# Editing an antibody Fv against a Streptomyces DUF4254 domain-containing protein

The target was a DUF4254 domain-containing protein from Streptomyces, possibly a single domain of it: MHDRTATNELRGLLAAIREALDIPYPATVGDTEAHAQILSDRVMHARIALENVLDRGNDPGWSADYLRARLTEHPPTGYRHWGTARGEGQ

The starting Fv, with residues numbered sequentially along each chain: VH: QVQLQQPGAELVKPGTSMKLSCKASGYTFTDYIMHWVKQRPGQGLEWIGMIIPSSGRAKYNENFKSKATLTVDKSSSTAYMQFSSLTSEDSAVYYCVRLRFQSLLVKDHNSYWGQGTTLTVSS VL: DIVLTQSPASLAVSLGQRATISCRASESVTKYGLNLLHWYQQKPGQPPKLLIFRASNLQSGIPVRFSGSGSRTDFTLTINPVEADDVATYYCHQNGVYPSTFGSGTKLEIK

All structures and outcomes here were predicted rather than measured, and real binding may differ.

## Candidate 1: VH Asp31Asn

VH Asp31Asn, in CDR-H1, was predicted to be beneficial. The neutral amide rested against target Thr72, just as the acid had. Elsewhere, VH Ile52 picked up target Trp62 and VH Ser103 hydrogen-bonded to target His74, which VH Arg100 no longer touched. The unchanged local contact did not explain the gain. This design became the parent.

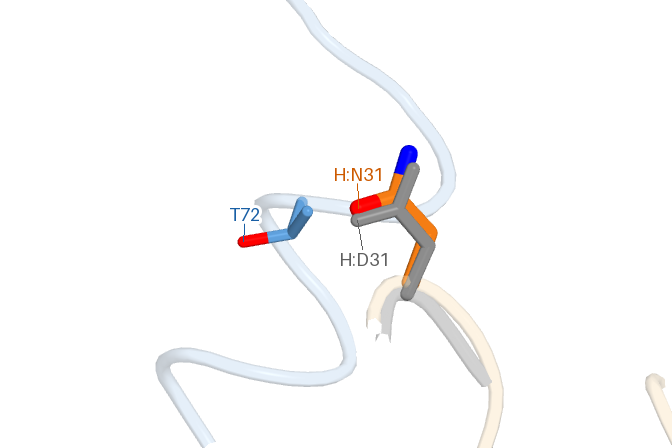
VH Asp31Asn beside target Thr72, with the old side chain gray, the new one orange and the target blue. The close-ups each come from a single predicted structure, whose polar contacts are dashed; the text goes by what most predictions agree on, which may be fewer bonds.

## Candidate 2: VH Ser103Arg

The calculation strongly disfavored VH Ser103Arg. In the parent, this CDR-H3 serine hydrogen-bonded to target Asp41 and His74. The variant could not be placed reliably on the target, so its contacts were unknown. Arginine might seem a natural partner for an aspartate, but it was probably too long for a site that suited a small hydroxyl group.

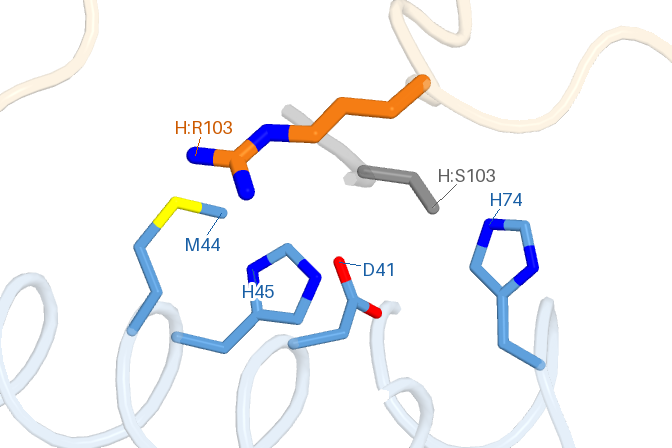
VH Ser103Arg laid onto the parent's pose, with target Asp41, Met44, His45 and His74.

## Candidate 3: VH Ile33Leu and VL Leu34Arg

Predicted binding was weaker with VH Ile33Leu and VL Leu34Arg. In CDR-H1, the leucine kept target Tyr66 but traded target Ala69 for Arg70. In CDR-L1, the arginine retained the contact with target Met44 and added a salt bridge to target Asp41 and hydrogen bonds to target Ser40.

However, VH Gln102 and Ser103 lost their hydrogen bonds to target Tyr66 and His74, and VL Tyr32 came off target Ile48. Those losses may have outweighed the new polar contacts, and neither edit was kept.

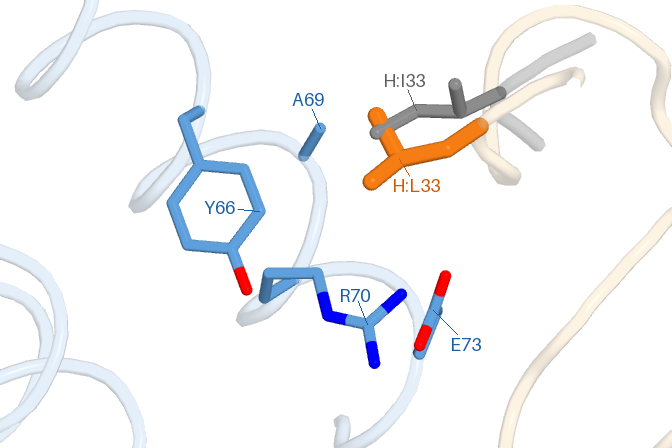
VH Ile33Leu with target Tyr66, Ala69, Arg70 and Glu73.

## Candidate 4: VH Leu99Glu and VL Tyr32Gly

With VH Leu99Glu and VL Tyr32Gly, predicted affinity increased. The CDR-H3 leucine had only grazed target Arg70, whereas glutamate formed a salt bridge and a backbone hydrogen bond with it. The CDR-L1 tyrosine had lain against target Arg47 and Ile48, while glycine used its backbone to bond to target Arg47 and Glu51.

VL Gly96 also gained a backbone hydrogen bond to target Asn52, although CDR-H2 lost some contacts. Charge pairing and a closer backbone approach were both plausible causes, and they could not be separated. Both edits were carried forward.

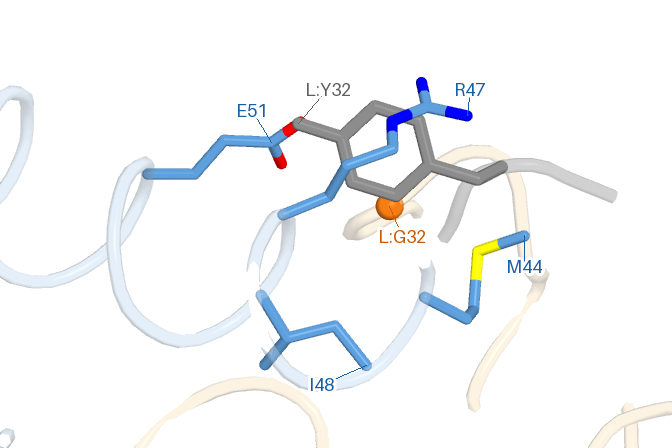
VL Tyr32Gly with target Met44, Arg47, Ile48 and Glu51.

## Candidate 5: VH Met50Tyr and VL Glu27Pro

Together, VH Met50Tyr and VL Glu27Pro were predicted to be highly deleterious. The CDR-H2 methionine had nestled against target Trp62 and Tyr66, and the CDR-L1 glutamate had formed a salt bridge with target Arg56. No trustworthy complex emerged for the variant. A rigid ring may have crowded the target's aromatics, or proline may have distorted CDR-L1.

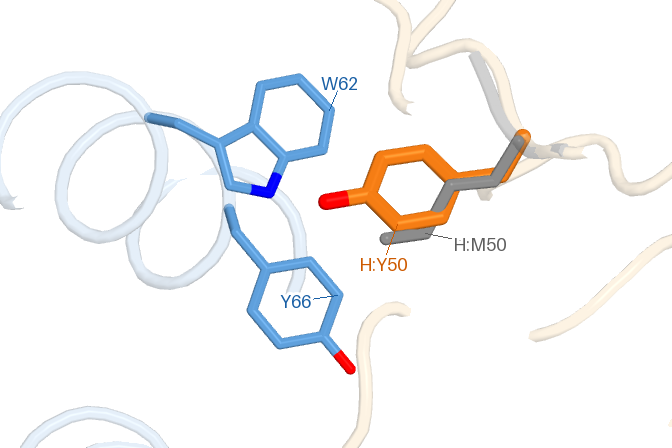
VH Met50Tyr superimposed on the parent's pose, with target Trp62 and Tyr66.

## Candidate 6: VH Ser103Asn

VH Ser103Asn decreased predicted affinity. The serine had hydrogen-bonded to target His74, while asparagine engaged target Ser40, Asp41 and Met44 instead. Meanwhile, VH Asn31 left target Thr72 and VL Gly32 lost its bond to target Arg47. Taken with the arginine result, this suggested that a larger residue here disturbed the wider fit, even when it found partners of its own. Serine stayed.

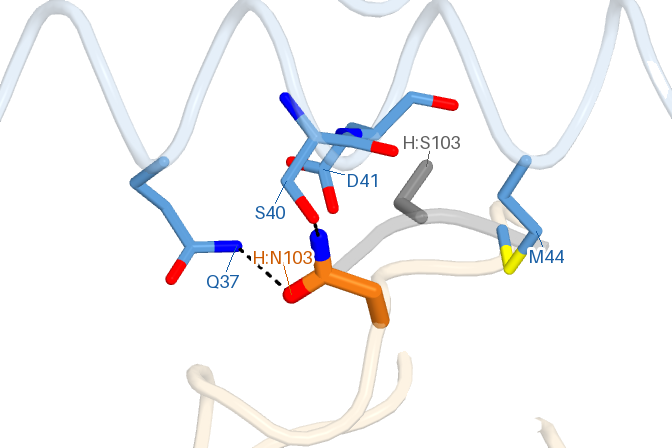
VH Ser103Asn with target Gln37, Ser40, Asp41 and Met44, the parent laid onto the new pose.

## Candidate 7: VH Ile52Ser and VH Gln102Leu

Combining VH Ile52Ser with VH Gln102Leu made predicted binding much weaker. The CDR-H2 isoleucine had covered target Trp62, Asp65 and Ala69, of which serine reached only Asp65. In CDR-H3, glutamine had touched target Ile48 and hydrogen-bonded to target Tyr66, whereas leucine leaned on target Tyr66 and Arg70.

VH Met50 also lost target Tyr66, and VH Ile33 lost target Arg70. Thinner hydrophobic cover over this helix was a likely cost, though neither edit was tested alone. The parent was retained.

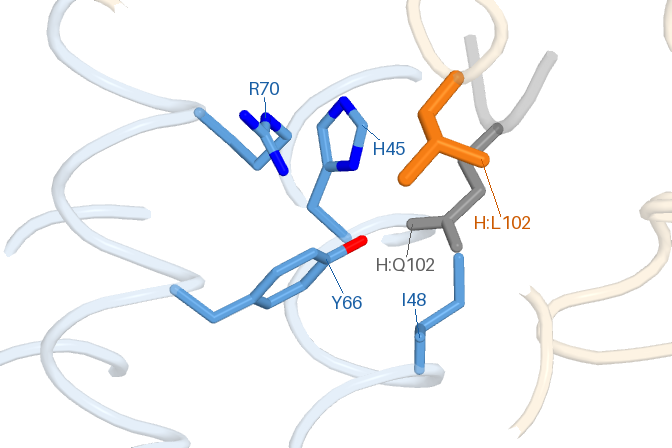
VH Gln102Leu with target His45, Ile48, Tyr66 and Arg70.

## Candidate 8: VL Gly32Asn

VL Gly32Asn was predicted to be harmful. Asparagine lay against target Arg47 but lacked glycine's backbone hydrogen bonds to target Arg47 and Glu51. The backbone bonds from VL Gly96 to target Asn52 and from VH Glu99 to target Arg70 also disappeared. The original tyrosine had lacked glycine's bonds too, so a side chain here probably held the loop away from the helix.

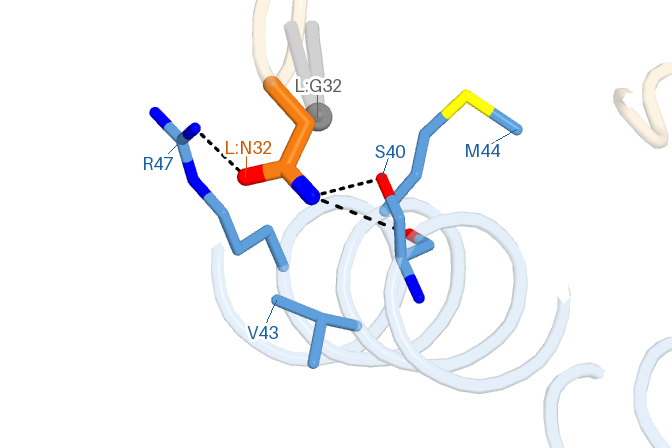
VL Gly32Asn with target Ser40, Val43, Met44 and Arg47, the parent overlaid on the new pose.

## Candidate 9: VH Ile52Met and VL Gly96Arg

Predicted affinity fell sharply with VH Ile52Met and VL Gly96Arg. Methionine kept target Trp62 and Asp65 and exchanged target Ala69 for Tyr66. In CDR-L3, the backbone hydrogen bond moved from target Asn52 to Arg56, and the new arginine sat close to that residue's positive charge.

The Fv shifted on the target, with VH Ile33 leaving target Ala69 and Arg70. Bulk and repulsion at VL position 96 could have driven this, although the methionine may have contributed.

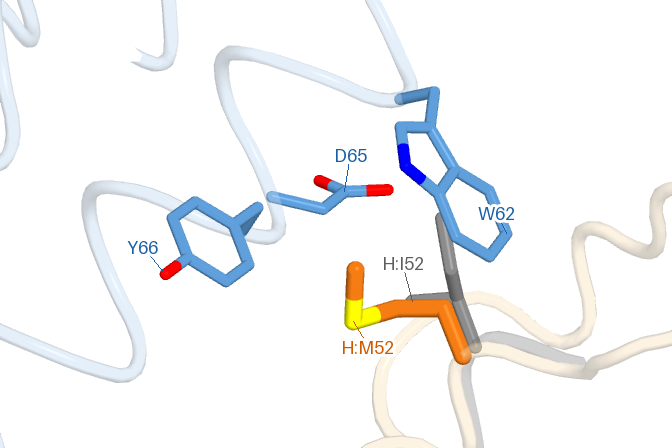
VH Ile52Met with target Trp62, Asp65 and Tyr66, the parent laid onto the new pose.

## Candidate 10: VH Phe101Pro and VH Gln102Leu

The calculation favored VH Phe101Pro with VH Gln102Leu. Phenylalanine had found no consistent partner, but proline sat against target Glu73. Leucine gave up glutamine's contacts with target Ile48 and Tyr66, rested on target Arg70 and bonded to target Glu73 through its backbone.

Further along CDR-H3, VH Ser103 gained hydrogen bonds to target Asp41 and Glu73, and VH Leu105 reached target Ile38. The backbone bonds from VH Glu99 to target Arg70 and from VL Gly32 to target Arg47 were lost. The same leucine had not bonded to target Glu73 in candidate 7, so proline may have reshaped the loop to allow it. Both edits entered the parent.

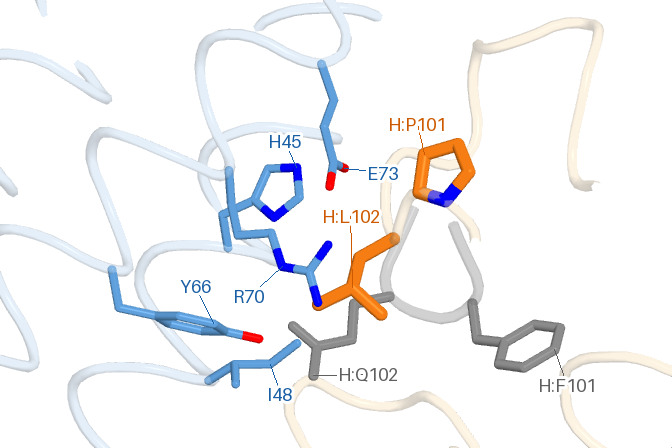
VH Phe101Pro and VH Gln102Leu with target His45, Ile48, Tyr66, Arg70 and Glu73.

## Candidate 11: VL Lys31Glu and VL Tyr98Ser

The pairing of VL Lys31Glu and VL Tyr98Ser was predicted to be deleterious. Like lysine, the CDR-L1 glutamate touched target Ile48. It added a salt bridge to target Arg56, but also lay near the negative charge of target Glu51. In CDR-L3, tyrosine had contacted target Tyr66 and hydrogen-bonded to target Arg70, while serine merely brushed target Asn58. Removing the large aromatic side chain seemed the likelier cost.

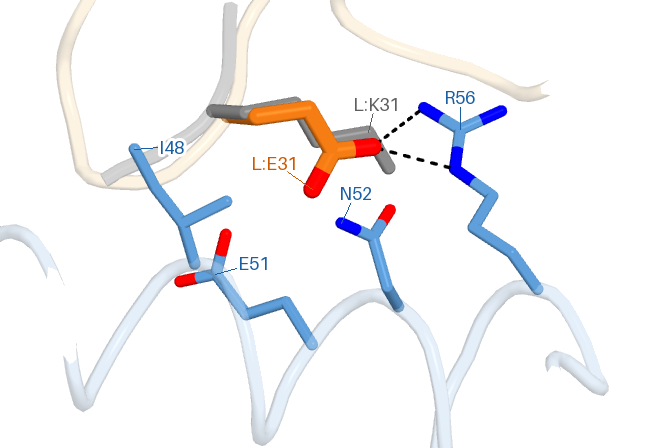
VL Lys31Glu with target Ile48, Glu51, Asn52 and Arg56.

## Candidate 12: VH Ser55Gln and VL Gly96Ala

VH Ser55Gln plus VL Gly96Ala gave far weaker predicted binding. The CDR-H2 position had only a glancing contact with target Asp65 before and after. Alanine, however, lost glycine's backbone hydrogen bond to target Asn52. As arginine had lost it too, even a methyl group may have been too much here. Still, these small contact changes did not fully explain so large a drop.

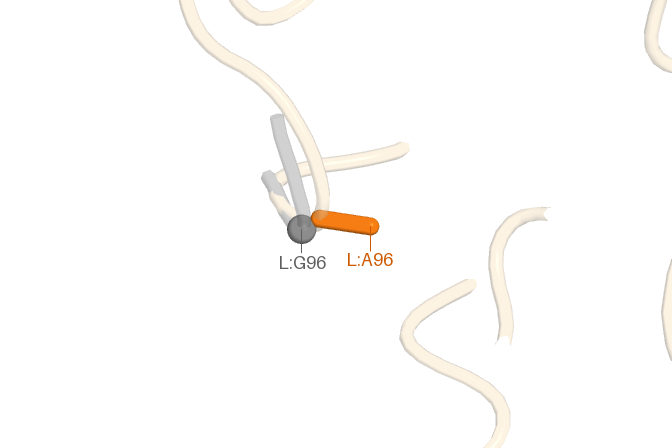
VL Gly96Ala, with no target residue close enough to be drawn.

## Candidate 13: VH Pro101Tyr and VH Leu102Asn

VH Pro101Tyr with VH Leu102Asn was disfavored by the calculation. The parent's contacts with target Arg70 and Glu73 gave way to marginal ones, tyrosine skimming target His45 and His74 and asparagine skimming target Asp41 and His45. VH Ser103 also lost its backbone bond to target Glu73, and VH Leu105 left target His74. This fitted the idea that proline and its nonpolar neighbor positioned the rest of the loop.

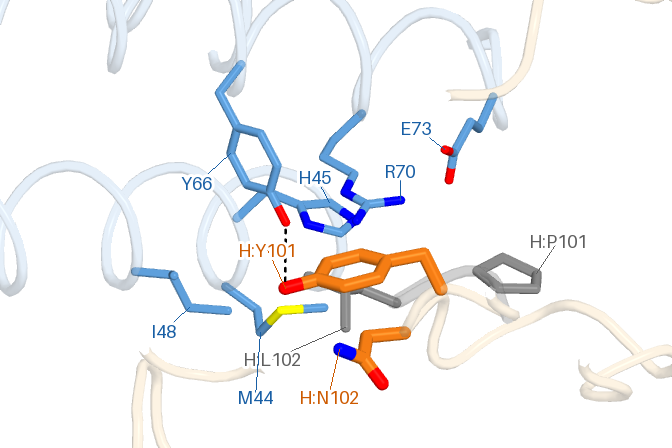
VH Pro101Tyr and VH Leu102Asn with target Met44, His45, Ile48, Tyr66, Arg70 and Glu73.

## Candidate 14: VH Ser54Arg and VL Lys31Glu

The combination of VH Ser54Arg and VL Lys31Glu was predicted to be neutral. The CDR-H2 serine had made no lasting contact, and arginine scarcely reached target Thr72. The glutamate kept target Ile48 and hydrogen-bonded to target Asn52, and its attraction to target Arg56 was perhaps offset by target Glu51.

This pointed toward VL Tyr98Ser as the problem in candidate 11, although the tyrosine's hydrogen bond to target Arg70 vanished here at no net cost. The parent was unchanged.

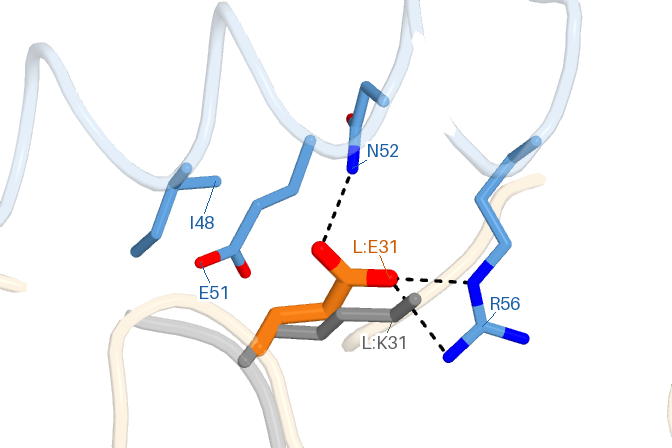
VL Lys31Glu among target Ile48, Glu51, Asn52 and Arg56.

## Candidate 15: VH Leu102Met and VL Glu27Asn

Predicted affinity stayed about the same with VH Leu102Met and VL Glu27Asn. Methionine preserved leucine's contacts with target Arg70 and Glu73 and added target Ile48. Asparagine dropped the salt bridge to target Arg56, and VL Tyr98 came away from target Tyr66 and Arg70. Either those interactions were dispensable or gains elsewhere, including in CDR-H2, balanced them. Neither edit was adopted.

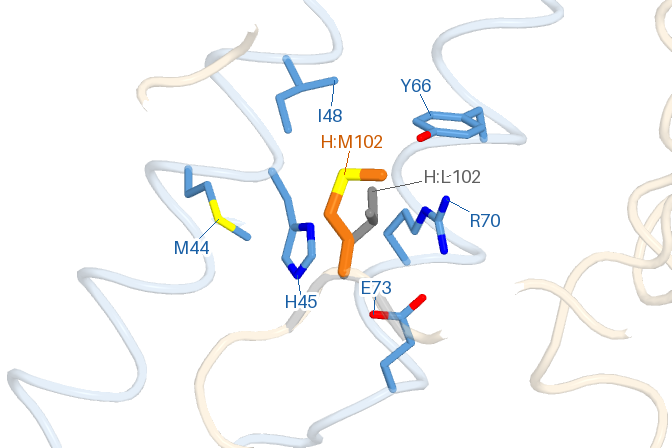
VH Leu102Met with target Met44, His45, Ile48, Tyr66, Arg70 and Glu73.

## The resulting Fv and what this target wants

Candidate 10 was the best design overall, carrying VH Asp31Asn, Leu99Glu, Phe101Pro and Gln102Leu along with VL Tyr32Gly. Its predicted binding was much stronger than that of the starting Fv, and its interface was modelled with moderate confidence.

Its sequence: VH: QVQLQQPGAELVKPGTSMKLSCKASGYTFTNYIMHWVKQRPGQGLEWIGMIIPSSGRAKYNENFKSKATLTVDKSSSTAYMQFSSLTSEDSAVYYCVRERPLSLLVKDHNSYWGQGTTLTVSS VL: DIVLTQSPASLAVSLGQRATISCRASESVTKGGLNLLHWYQQKPGQPPKLLIFRASNLQSGIPVRFSGSGSRTDFTLTINPVEADDVATYYCHQNGVYPSTFGSGTKLEIK

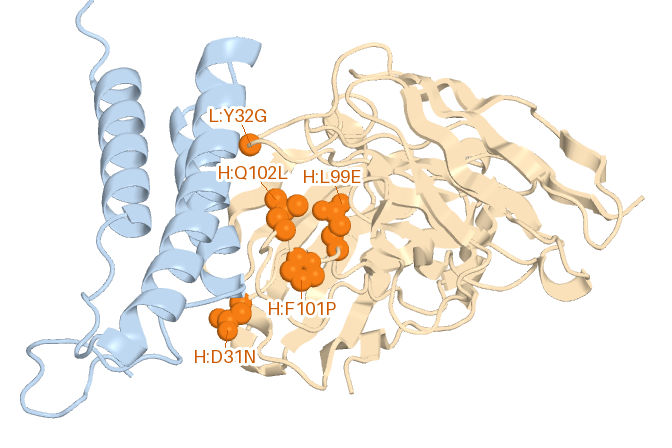
The whole final complex, with the target pale blue, the Fv pale orange and side chains that differ from the start as orange spheres.

The predictions favored nonpolar cover over target Trp62, Tyr66 and Ala69, supplied by VH Ile33, Met50 and Ile52 and probably helped by the ring of VL Tyr98. Complementary charges flanked this patch, with VH Arg57 meeting target Asp59 and Asp65, and VH Glu99 meeting target Arg70. Beside target Thr72, asparagine was preferred to aspartate at VH position 31.

In CDR-H3, the calculation favored VH Pro101 followed by leucine or methionine, then the small VH Ser103. That arrangement presented the loop's backbone to target Glu73 and Asp41. In VL, it favored glycine at positions 32 and 96, where the backbone bonded to target Glu51 and Asn52.

The clearest things to avoid, each tested alone, were larger residues at VH position 103 and asparagine at VL position 32. Paired edits also argued, less directly, against a side chain at VL position 96, a ring at VH position 50 and serine at VH position 52 or VL position 98. A new salt bridge did not by itself ensure stronger predicted binding, so it is worth checking what the rest of the interface gives up to make one.